Interviewer: Let's open on the starting design and how it sits. The target is a bacterial peptidyl-prolyl cis-trans isomerase, an enzyme that speeds the flipping of peptide bonds before proline; the chain shown may be one domain of it. The binder is a nanobody. Numbers run sequentially along each chain, not by an antibody scheme.

Target: MLSDRDWLVRREAAAGLVGLGAPGPEPAPLELGRDVAWYREGLLQTAPPRRLELQTERGSFQIELAGREAPLTVLSFLKLAGQGYFDGLAFHRVVPDFVVQGGDPRGDGWGGPGYALRDEINRLRYGRGAVGMALSGPDTGGSQFFVTLSPQPHLDGGYTVFGRVVAGLEVLDRVRQGDRILAVREVAAGRAGLR

Starting nanobody: QVQLVESGGGLVQAGGSLRLSCAASRRLLPDYAIAWFRQAPGKEREFVAKIDWATGSTTYGDSVKGRFTISRDKGKNTVYLQMDSLKPEDTAVYYCAAGSSFNRSTSESAFKYWGQGTQVTVSS

In silico complex, binder last:
């Protein structure tokens, strides 16, 4: 059974190949250990509702993260956001009445953070404003995410739902392919009198 | 369940052209990507081209880039592979496949639904 440290090494080697500017070998699915303590630690850090505000060229929207349903995915997303990872990244794929997709540092659908996450398939459904993890096969989630613009029930159970848009949904209707995420910051969940 | 039916294969001389068609049995949803693969005798199945059903965005294998063009007609629920400047090395059974547009992989394991294939033979 591979440790989390071992799969990071394999991912960084694959990311180096992809970083040469052409579609490279697909990142291999990472086998994470099934350590209950590791999973419990993720839950403790992400179970209280946490929110991110994403500032875009079209305005800002807020995502409430589903830490109980997808703790490792949420923990990774929070870590990347705190590092400024998404700053300047484009929404490289925008499909009207379907999804807005971003989080790819390459801008071509092949980039990621140099590691992969196990799928955390859960009971959450893809209604308007659901936030899902893009994949290259089972257990290949990285940094690419999508937000559904309308109900998409055919996606249910196929991709980790790790959040929902709780403010600024109308901004997503205005996002165009190539628009950039300007900044991502954590905001207080349930801020009184402010949405 | 999506069923895919290829057509348009045949015998052609080197330097010639063929157009393959892949008709889907039901309306494709925005989350589909449609690809062509090929398998020559004694070789592994090789990725040829892929199109995002919703956006029309395309990806090509290195061996066919610049010679082959994948396209779609949403009204006919059909994907095409225009093959120009054919070489004897293009001789293979060509398969149409469907998978998720969220899956960036060009590996055959990323595609769930497959047609039965159509033979393309390029004579020298």
């Amino acid at each position: 059974m591979l440790s989390d440290r071992d799969w990071l090494v394999r991912r960084e080697a694959a990311a180096g190949l992809v970083g040469l500017g052409a579609p490279g070998p697909e990142p291999a699915p990472l086998e994470l250990g099934r350590d209950v303590a590791w999973y419990r630690e993720g839950l403790l850090q992400t179970a209280p509702p946490r929110r991110l505000e994403l500032q875009t060229e079209r305005g800002s929207f807020q995502i409430e993260l589903a830490g109980r349903e997808a703790p490792l995915t949420v923990l990774s997303f929070l870590k990347l956001a705190g590092q400024g990872y998404f700053d300047g990244l484009a929404f490289h794929r925008v499909v009207p009445d379907f999804v807005v997709q971003g989080g790819d540092p390459r801008g071509d659908g092949w980039g990621g953070p140099g590691y992969a996450l196990r799928d955390e398939i859960n009971r959450l459904r893809y209604g308007r404003g659901a936030v899902g993890m893009a994949l290259s096969g089972p257990d290949t989630g990285g940094s690419q995410f999508f937000v559904t613009l309308s109900p998409q029930p055919h996606l249910d159970g196929g991709y980790t739902v790790f959040g929902r848009v709780v403010a600024g949904l109308e901004v997503l209707d205005r996002v165009r392919q190539g628009d950039r995420i300007l900044a991502v910051r954590e905001v207080a969940a349930g801020r009184a009198g402010l949405r | 369940q999506v069923q895919l039916v290829e057509s348009g294969g045949g015998l052609v001389q080197a330097g010639g052209s063929l157009r393959l068609s892949c008709a889907a049995s039901r309306r494709l949803l925005p989350d589909y990507a449609i690809a062509w693969f090929r398998q020559a005798p004694g070789k592994e199945r090789e990725f040829v081209a892929k199109i995002d059903w919703a956006t029309g965005s395309t990806t090509y294998g290195d061996s066919v880039k610049g010679r082959f063009t994948i396209s779609r007609d949403k009204g006919k629920n059909t994907v095409y592979l225009q093959m120009d400047s054919l070489k004897p090395e293009d001789t293979a059974v060509y398969y149409c496949a469907a998978g998720s547009s969220f899956n960036r992989s060009t590996s055959e394991s990323a595609f769930k639904y497959w047609g039965q294939g159509t033979q393309v033979t390029v004579s020298s």

How does it sit?

Designer: All three binding loops touch the target. In CDR3, the binder's F102 lies against the target's F98, V99, F146, L155 and Y159. S101 hydrogen-bonds to the target's R93, S100 to its Y159, and R104 and T106 lie against its W110. In CDR2, D52 forms a salt bridge with R93, and A54 touches V95. In CDR1, L29 and D31 meet H154, and P30 meets F98. Bear in mind that each verdict on binding is read from a computed estimate of the interface, and the structures are modelled too; nothing here is measured.

Interviewer: Trial 1 swaps D31->S in CDR1, an acid for a small neutral side chain. What happens?

Designer: The swap is predicted to impair binding, so the starting design remains the current lead. D31 packs against the target's F98, H154 and L155 and hydrogen-bonds to H154. With S31, the model settles on no reliable placement, so there are no new contacts to read. A likely reason is the lost negative charge beside the histidine.

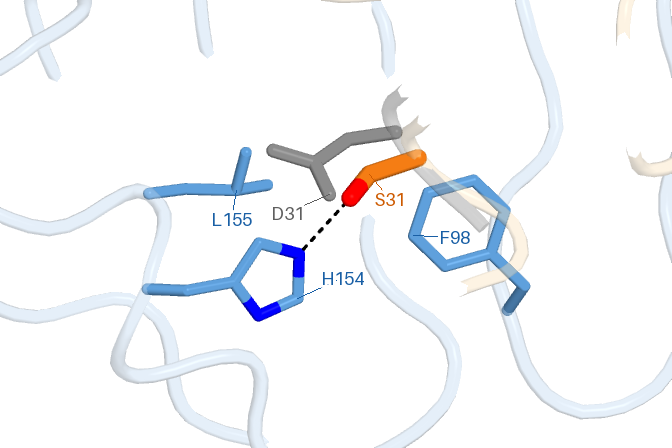
Close-up of D31->S, with the old side chain in gray, the new one in orange and the target's F98, H154 and L155 in blue. These views use one predicted model apiece and draw its polar contacts as dashes; a bond that most other predictions lack is treated as absent in the text.

Interviewer: Trial 2 goes to CDR3 and swaps S105->G, which removes a small polar side chain. Does the model care?

Designer: Hardly: the swap is predicted to be tolerated, with binding about the same, and it is not carried forward. S105 has only marginal contact with the target's W110 and S136, and G105 has no steady contact at all. Elsewhere, P30's backbone gains a hydrogen bond to R93 while D31 stops packing on H154. There was probably little at this position to lose.

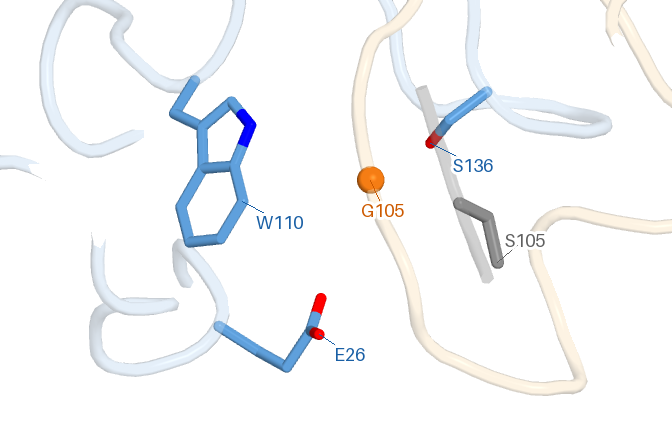
Close-up of S105->G with the target's E26, W110 and S136.

Interviewer: Trial 3 swaps D52->Q in CDR2. The side chain stays polar but gives up its charge. How does that fare?

Designer: It is strongly disfavored by the calculation, and the current lead stays. D52 holds a salt bridge with the target's R93. Q52 yields no dependable pose. Glutamine can still hydrogen-bond, but it cannot offer arginine an opposite charge, which probably explains the drop.

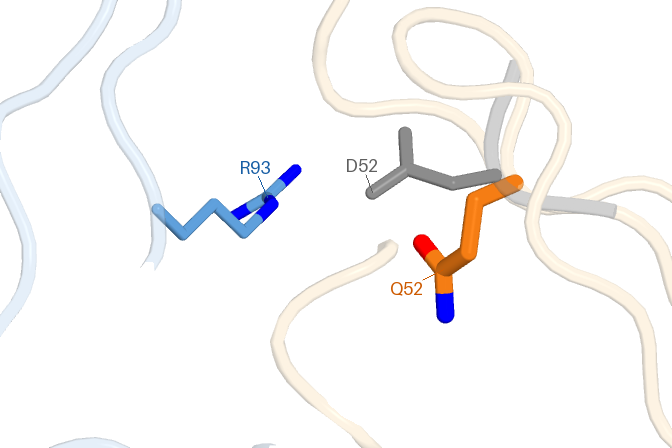
Close-up of D52->Q with the target's R93.

Interviewer: Trial 4 swaps F102->I in CDR3, an aromatic ring for a branched aliphatic chain. Is greasy enough?

Designer: Not by the model, which makes this version less likely to bind; the current lead is unchanged. F102 fills a patch formed by the target's F98, V99, F146, L155 and Y159. I102 leaves the model without a trustworthy pose. Isoleucine is also hydrophobic, so the loss may come from its smaller size and missing ring.

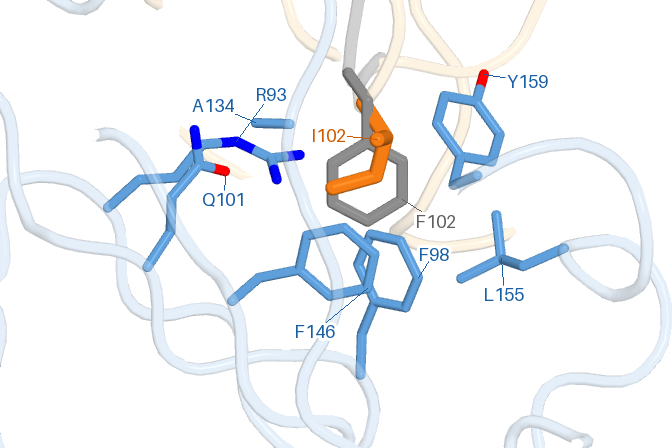
Close-up of F102->I with the target's R93, F98, Q101, A134, F146, L155 and Y159.

Interviewer: Next door, trial 5 swaps S101->Y. That keeps a hydroxyl but adds a large ring. What does it do?

Designer: It is predicted to be severely damaging, and it is dropped. S101 hydrogen-bonds to the target's R93, and for Y101 no pose can be relied on. The bulk of tyrosine is the natural suspect, though without a firm pose that stays a guess.

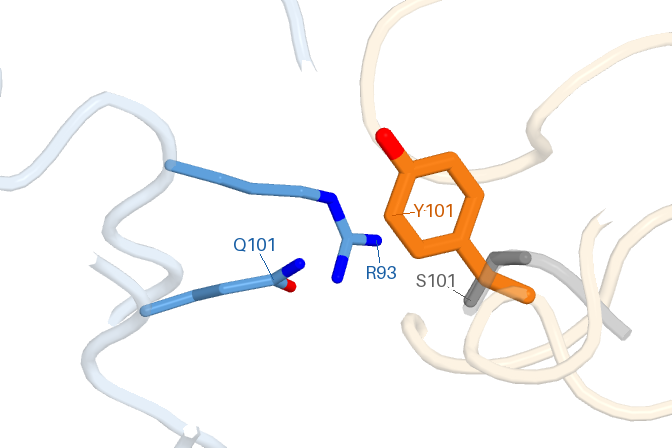
Close-up of S101->Y with the target's R93 and Q101.

Interviewer: Trial 6 returns to CDR1 with D31->T. Threonine has a hydroxyl, like serine, plus a methyl group. Any different from trial 1?

Designer: Different only in degree: binding is predicted to be much impaired, a heavier loss than with serine. The current lead holds. D31's packing on F98, H154 and L155 and its hydrogen bond to H154 give way to an uncertain placement for T31. Serine and threonine both lack aspartate's charge, which fits both results.

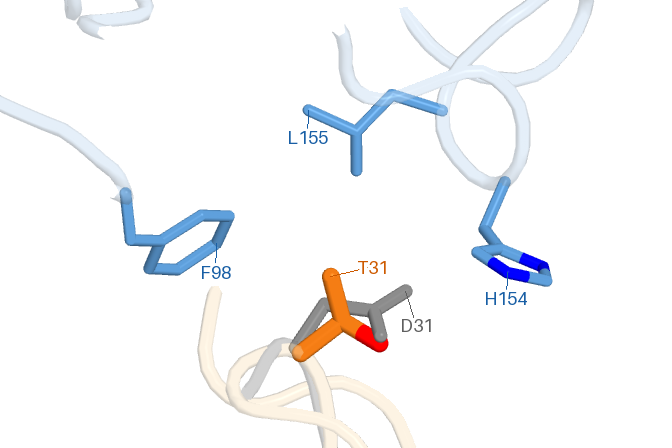
Close-up of D31->T with the target's F98, H154 and L155.

Interviewer: Trial 7 tries S101->N, which is polar and smaller than tyrosine. Does that suit the spot?

Designer: This one, too, is less likely to bind, by the model, though the loss is milder than with tyrosine. It is not kept. S101's hydrogen bond to the target's R93 disappears, and N101 only grazes that arginine. P30's backbone picks up a hydrogen bond to R93 and F102 packs on Q101, while D31 loses L155. Both replacements are larger than serine, so space may be tight here.

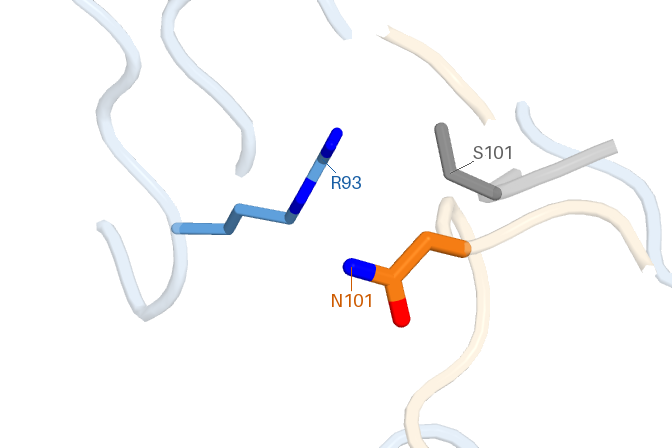
Close-up of S101->N with the target's R93.

Interviewer: Trial 8 swaps L29->E in CDR1, a greasy side chain for an acid. How does the model take it?

Designer: The swap is predicted to improve binding plainly, and it becomes the current lead. L29 packs on the target's H154; E29 still packs there and adds a hydrogen bond. T106 loses its packing on W110 in exchange. Glutamate's charge and polarity probably suit a histidine better than leucine does.

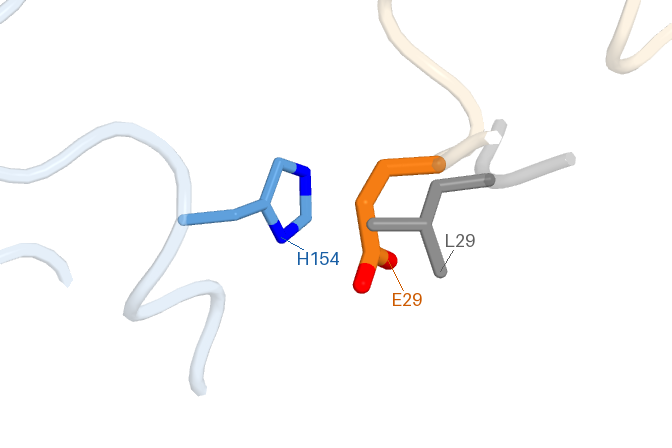
Close-up of L29->E with the target's H154.

Interviewer: With E29 carried forward, trial 9 swaps the neighboring P30->R, a rigid residue for a long, positively charged one. Does the extra reach help?

Designer: It makes no real difference in the calculation, so P30 stays. P30 packs on the target's F98. R30 does too, and its side chain also hydrogen-bonds to the backbone of P96 and D97. The contacts don't show why those additions bring no gain.

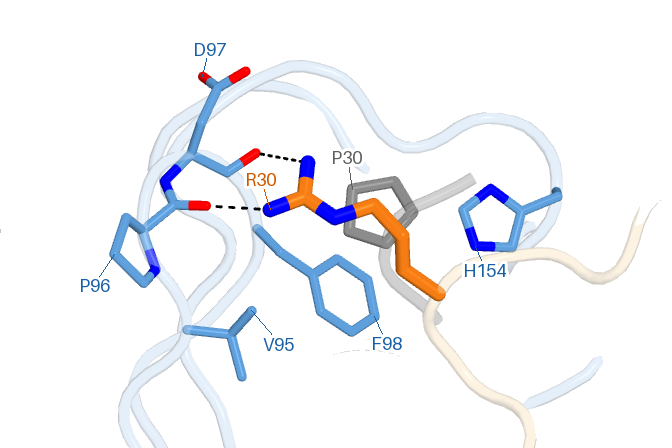
Close-up of P30->R with the target's V95, P96, D97, F98 and H154.

Interviewer: Trial 10 tests F102->L on the current lead. Can leucine stand in for the ring?

Designer: The calculation disfavors it heavily, and the lead stands. In this lead, F102 packs on the target's F98, V99, Q101, A134, F146 and Y159, and its backbone hydrogen-bonds to Q101. L102 gives no pose worth trusting. As with isoleucine, the smaller, ringless side chain probably fills the patch less well.

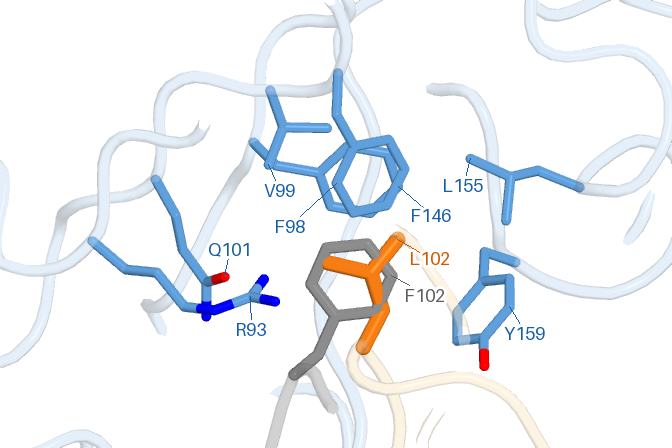
Close-up of F102->L with the target's R93, F98, V99, Q101, F146, L155 and Y159.

Interviewer: Trial 11 repeats F102->I, now with E29 in place. Does the new background change the answer?

Designer: It doesn't rescue the swap, which is predicted to be very damaging, a larger drop than the first time. The lead keeps F102 and its contacts with F98, V99, Q101, A134, F146 and Y159. I102 again has no clear placement. Two aliphatic side chains have now failed here in the predictions, which points to the aromatic ring.

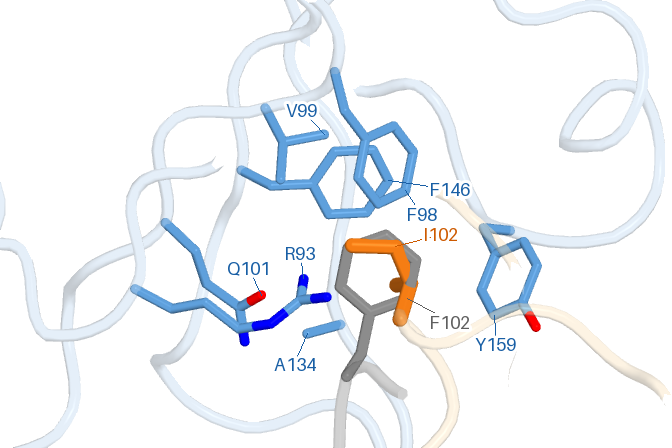
Close-up of F102->I in the E29 background with the target's F98, V99, Q101, A134, F146 and Y159, plus R93.

Interviewer: Trial 12 swaps E29->G, taking the side chain away. What becomes of binding?

Designer: Binding is predicted to hold about level, and E29 stays in the lead. E29 hydrogen-bonds to and packs on the target's H154; G29 touches nothing steadily. That tempers the explanation for trial 8: part of that gain may come from removing leucine rather than from adding glutamate's contacts.

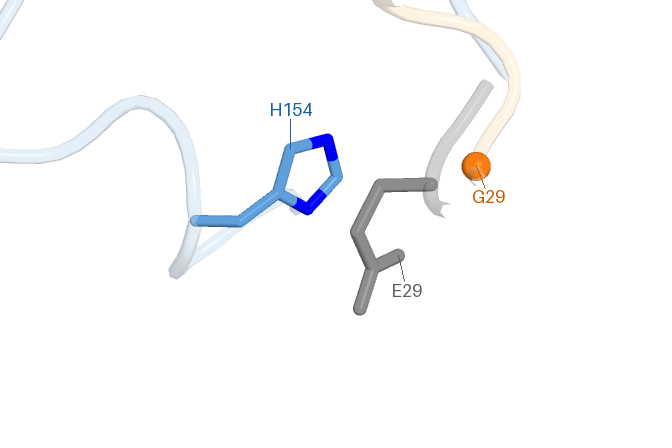
Close-up of E29->G with the target's H154.

Interviewer: Trial 13 moves to CDR2 and swaps T55->Q, a longer polar side chain. Does it find anything?

Designer: It does, and the swap is predicted to be advantageous, by a plain margin. Q55 joins E29 in the current lead. T55 merely skims the target's V95, whereas Q55 packs on it and hydrogen-bonds to Q177. P30 also gains packing on H154. Glutamine's extra length and its amide are the likely benefit.

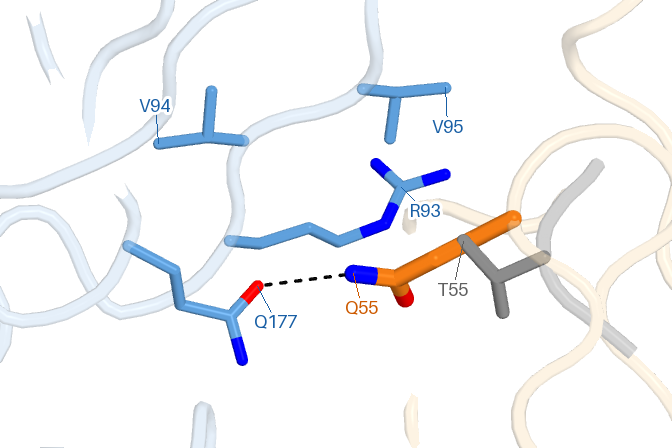
Close-up of T55->Q with the target's R93, V94, V95 and Q177.

Interviewer: Trial 14 swaps N103->L in CDR3, polar for hydrophobic. What does the model say?

Designer: It is strongly favored by the calculation, and L103 enters the current lead. N103's side chain hydrogen-bonds to the backbone of the target's S136 and packs on that residue. L103 packs on A134, L135, S136 and Q144, with a backbone-to-backbone hydrogen bond to L135.

The whole pose shifts as well. Q55 and S100 gain hydrogen bonds to the backbone of V94 and L135, and T59 packs on W110. E29 loses its hydrogen bond to H154, D31 its packing there, and F102 its packing on Q101. Leucine's greasy surface probably suits A134 and L135, but the shift makes its own share hard to separate.

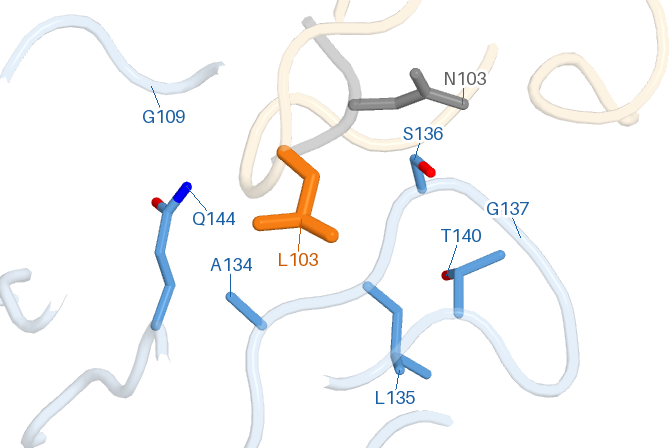
Close-up of N103->L with the target's G109, A134, L135, S136, G137, T140 and Q144.

Interviewer: Trial 15 swaps T106->V, trading a hydroxyl for a methyl at nearly the same size. Is that noticed?

Designer: Barely; the swap is predicted to be neutral, and T106 remains. Both T106 and V106 pack on the target's W110. With similar shapes, they probably offer the tryptophan much the same surface.

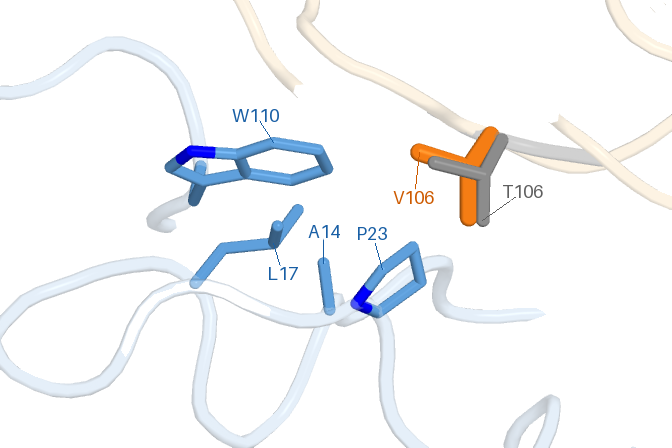
Close-up of T106->V, the old binder laid onto the new pose, with the target's A14, L17, P23 and W110.

Interviewer: Trial 16 swaps P30->V, another small hydrophobic residue. Arginine was tolerated here in an earlier lead; is valine?

Designer: No, it is predicted to be highly damaging, and P30 stays. V30 still packs on the target's F98, just as P30 does. The losses lie elsewhere: Q55's hydrogen bond to the backbone of V94, T59's packing on W110, and L103's backbone hydrogen bond with L135. The local contact doesn't explain why.

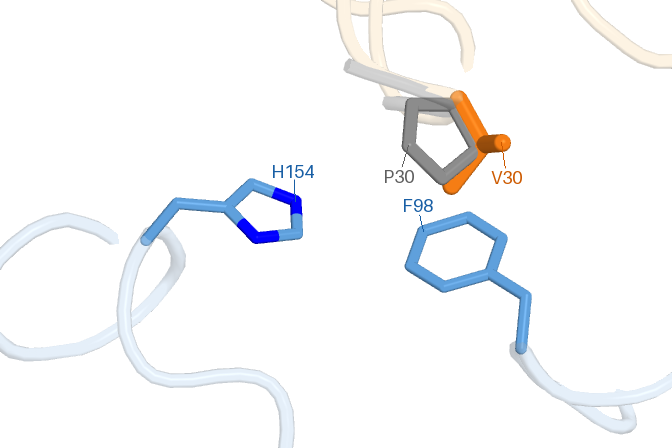
Close-up of P30->V with the target's F98 and H154.

Interviewer: So which design comes out best?

Designer: The one carrying L29->E, T55->Q and N103->L together, predicted to bind far better than the start, with a confidently modelled interface.

Final nanobody: QVQLVESGGGLVQAGGSLRLSCAASRRLEPDYAIAWFRQAPGKEREFVAKIDWAQGSTTYGDSVKGRFTISRDKGKNTVYLQMDSLKPEDTAVYYCAAGSSFLRSTSESAFKYWGQGTQVTVSS

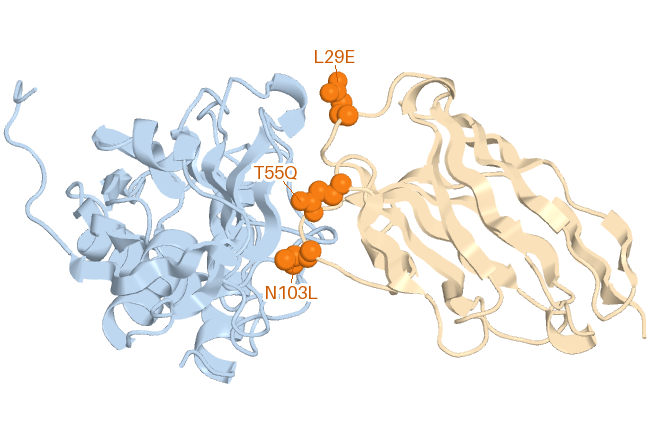
The whole final complex, target in pale blue and binder in pale orange, with the side chains that differ from the start as orange spheres.

Interviewer: What, then, does this target want from a binder?

Designer: The predictions favor an aromatic side chain at 102, against the target's F98, V99, F146 and Y159; leucine and isoleucine both fail there. They favor acids at 52, facing R93, and at 31, beside H154, and neutral replacements lose at both. At 101, facing R93, they favor small serine over asparagine or tyrosine.

Position 103 favors a hydrophobic leucine along A134 and L135, though a shifted pose comes with it. Position 55 favors glutamine, long enough to reach Q177. At 29, glutamate beats leucine, but glycine matches glutamate, so the safest lesson is to avoid leucine. Position 30 is best left as proline: arginine is neutral in an earlier lead, and valine costs a great deal in a later one. Positions 105 and 106 tolerate the single swap tried at each. Whether any of these designs truly binds remains unknown.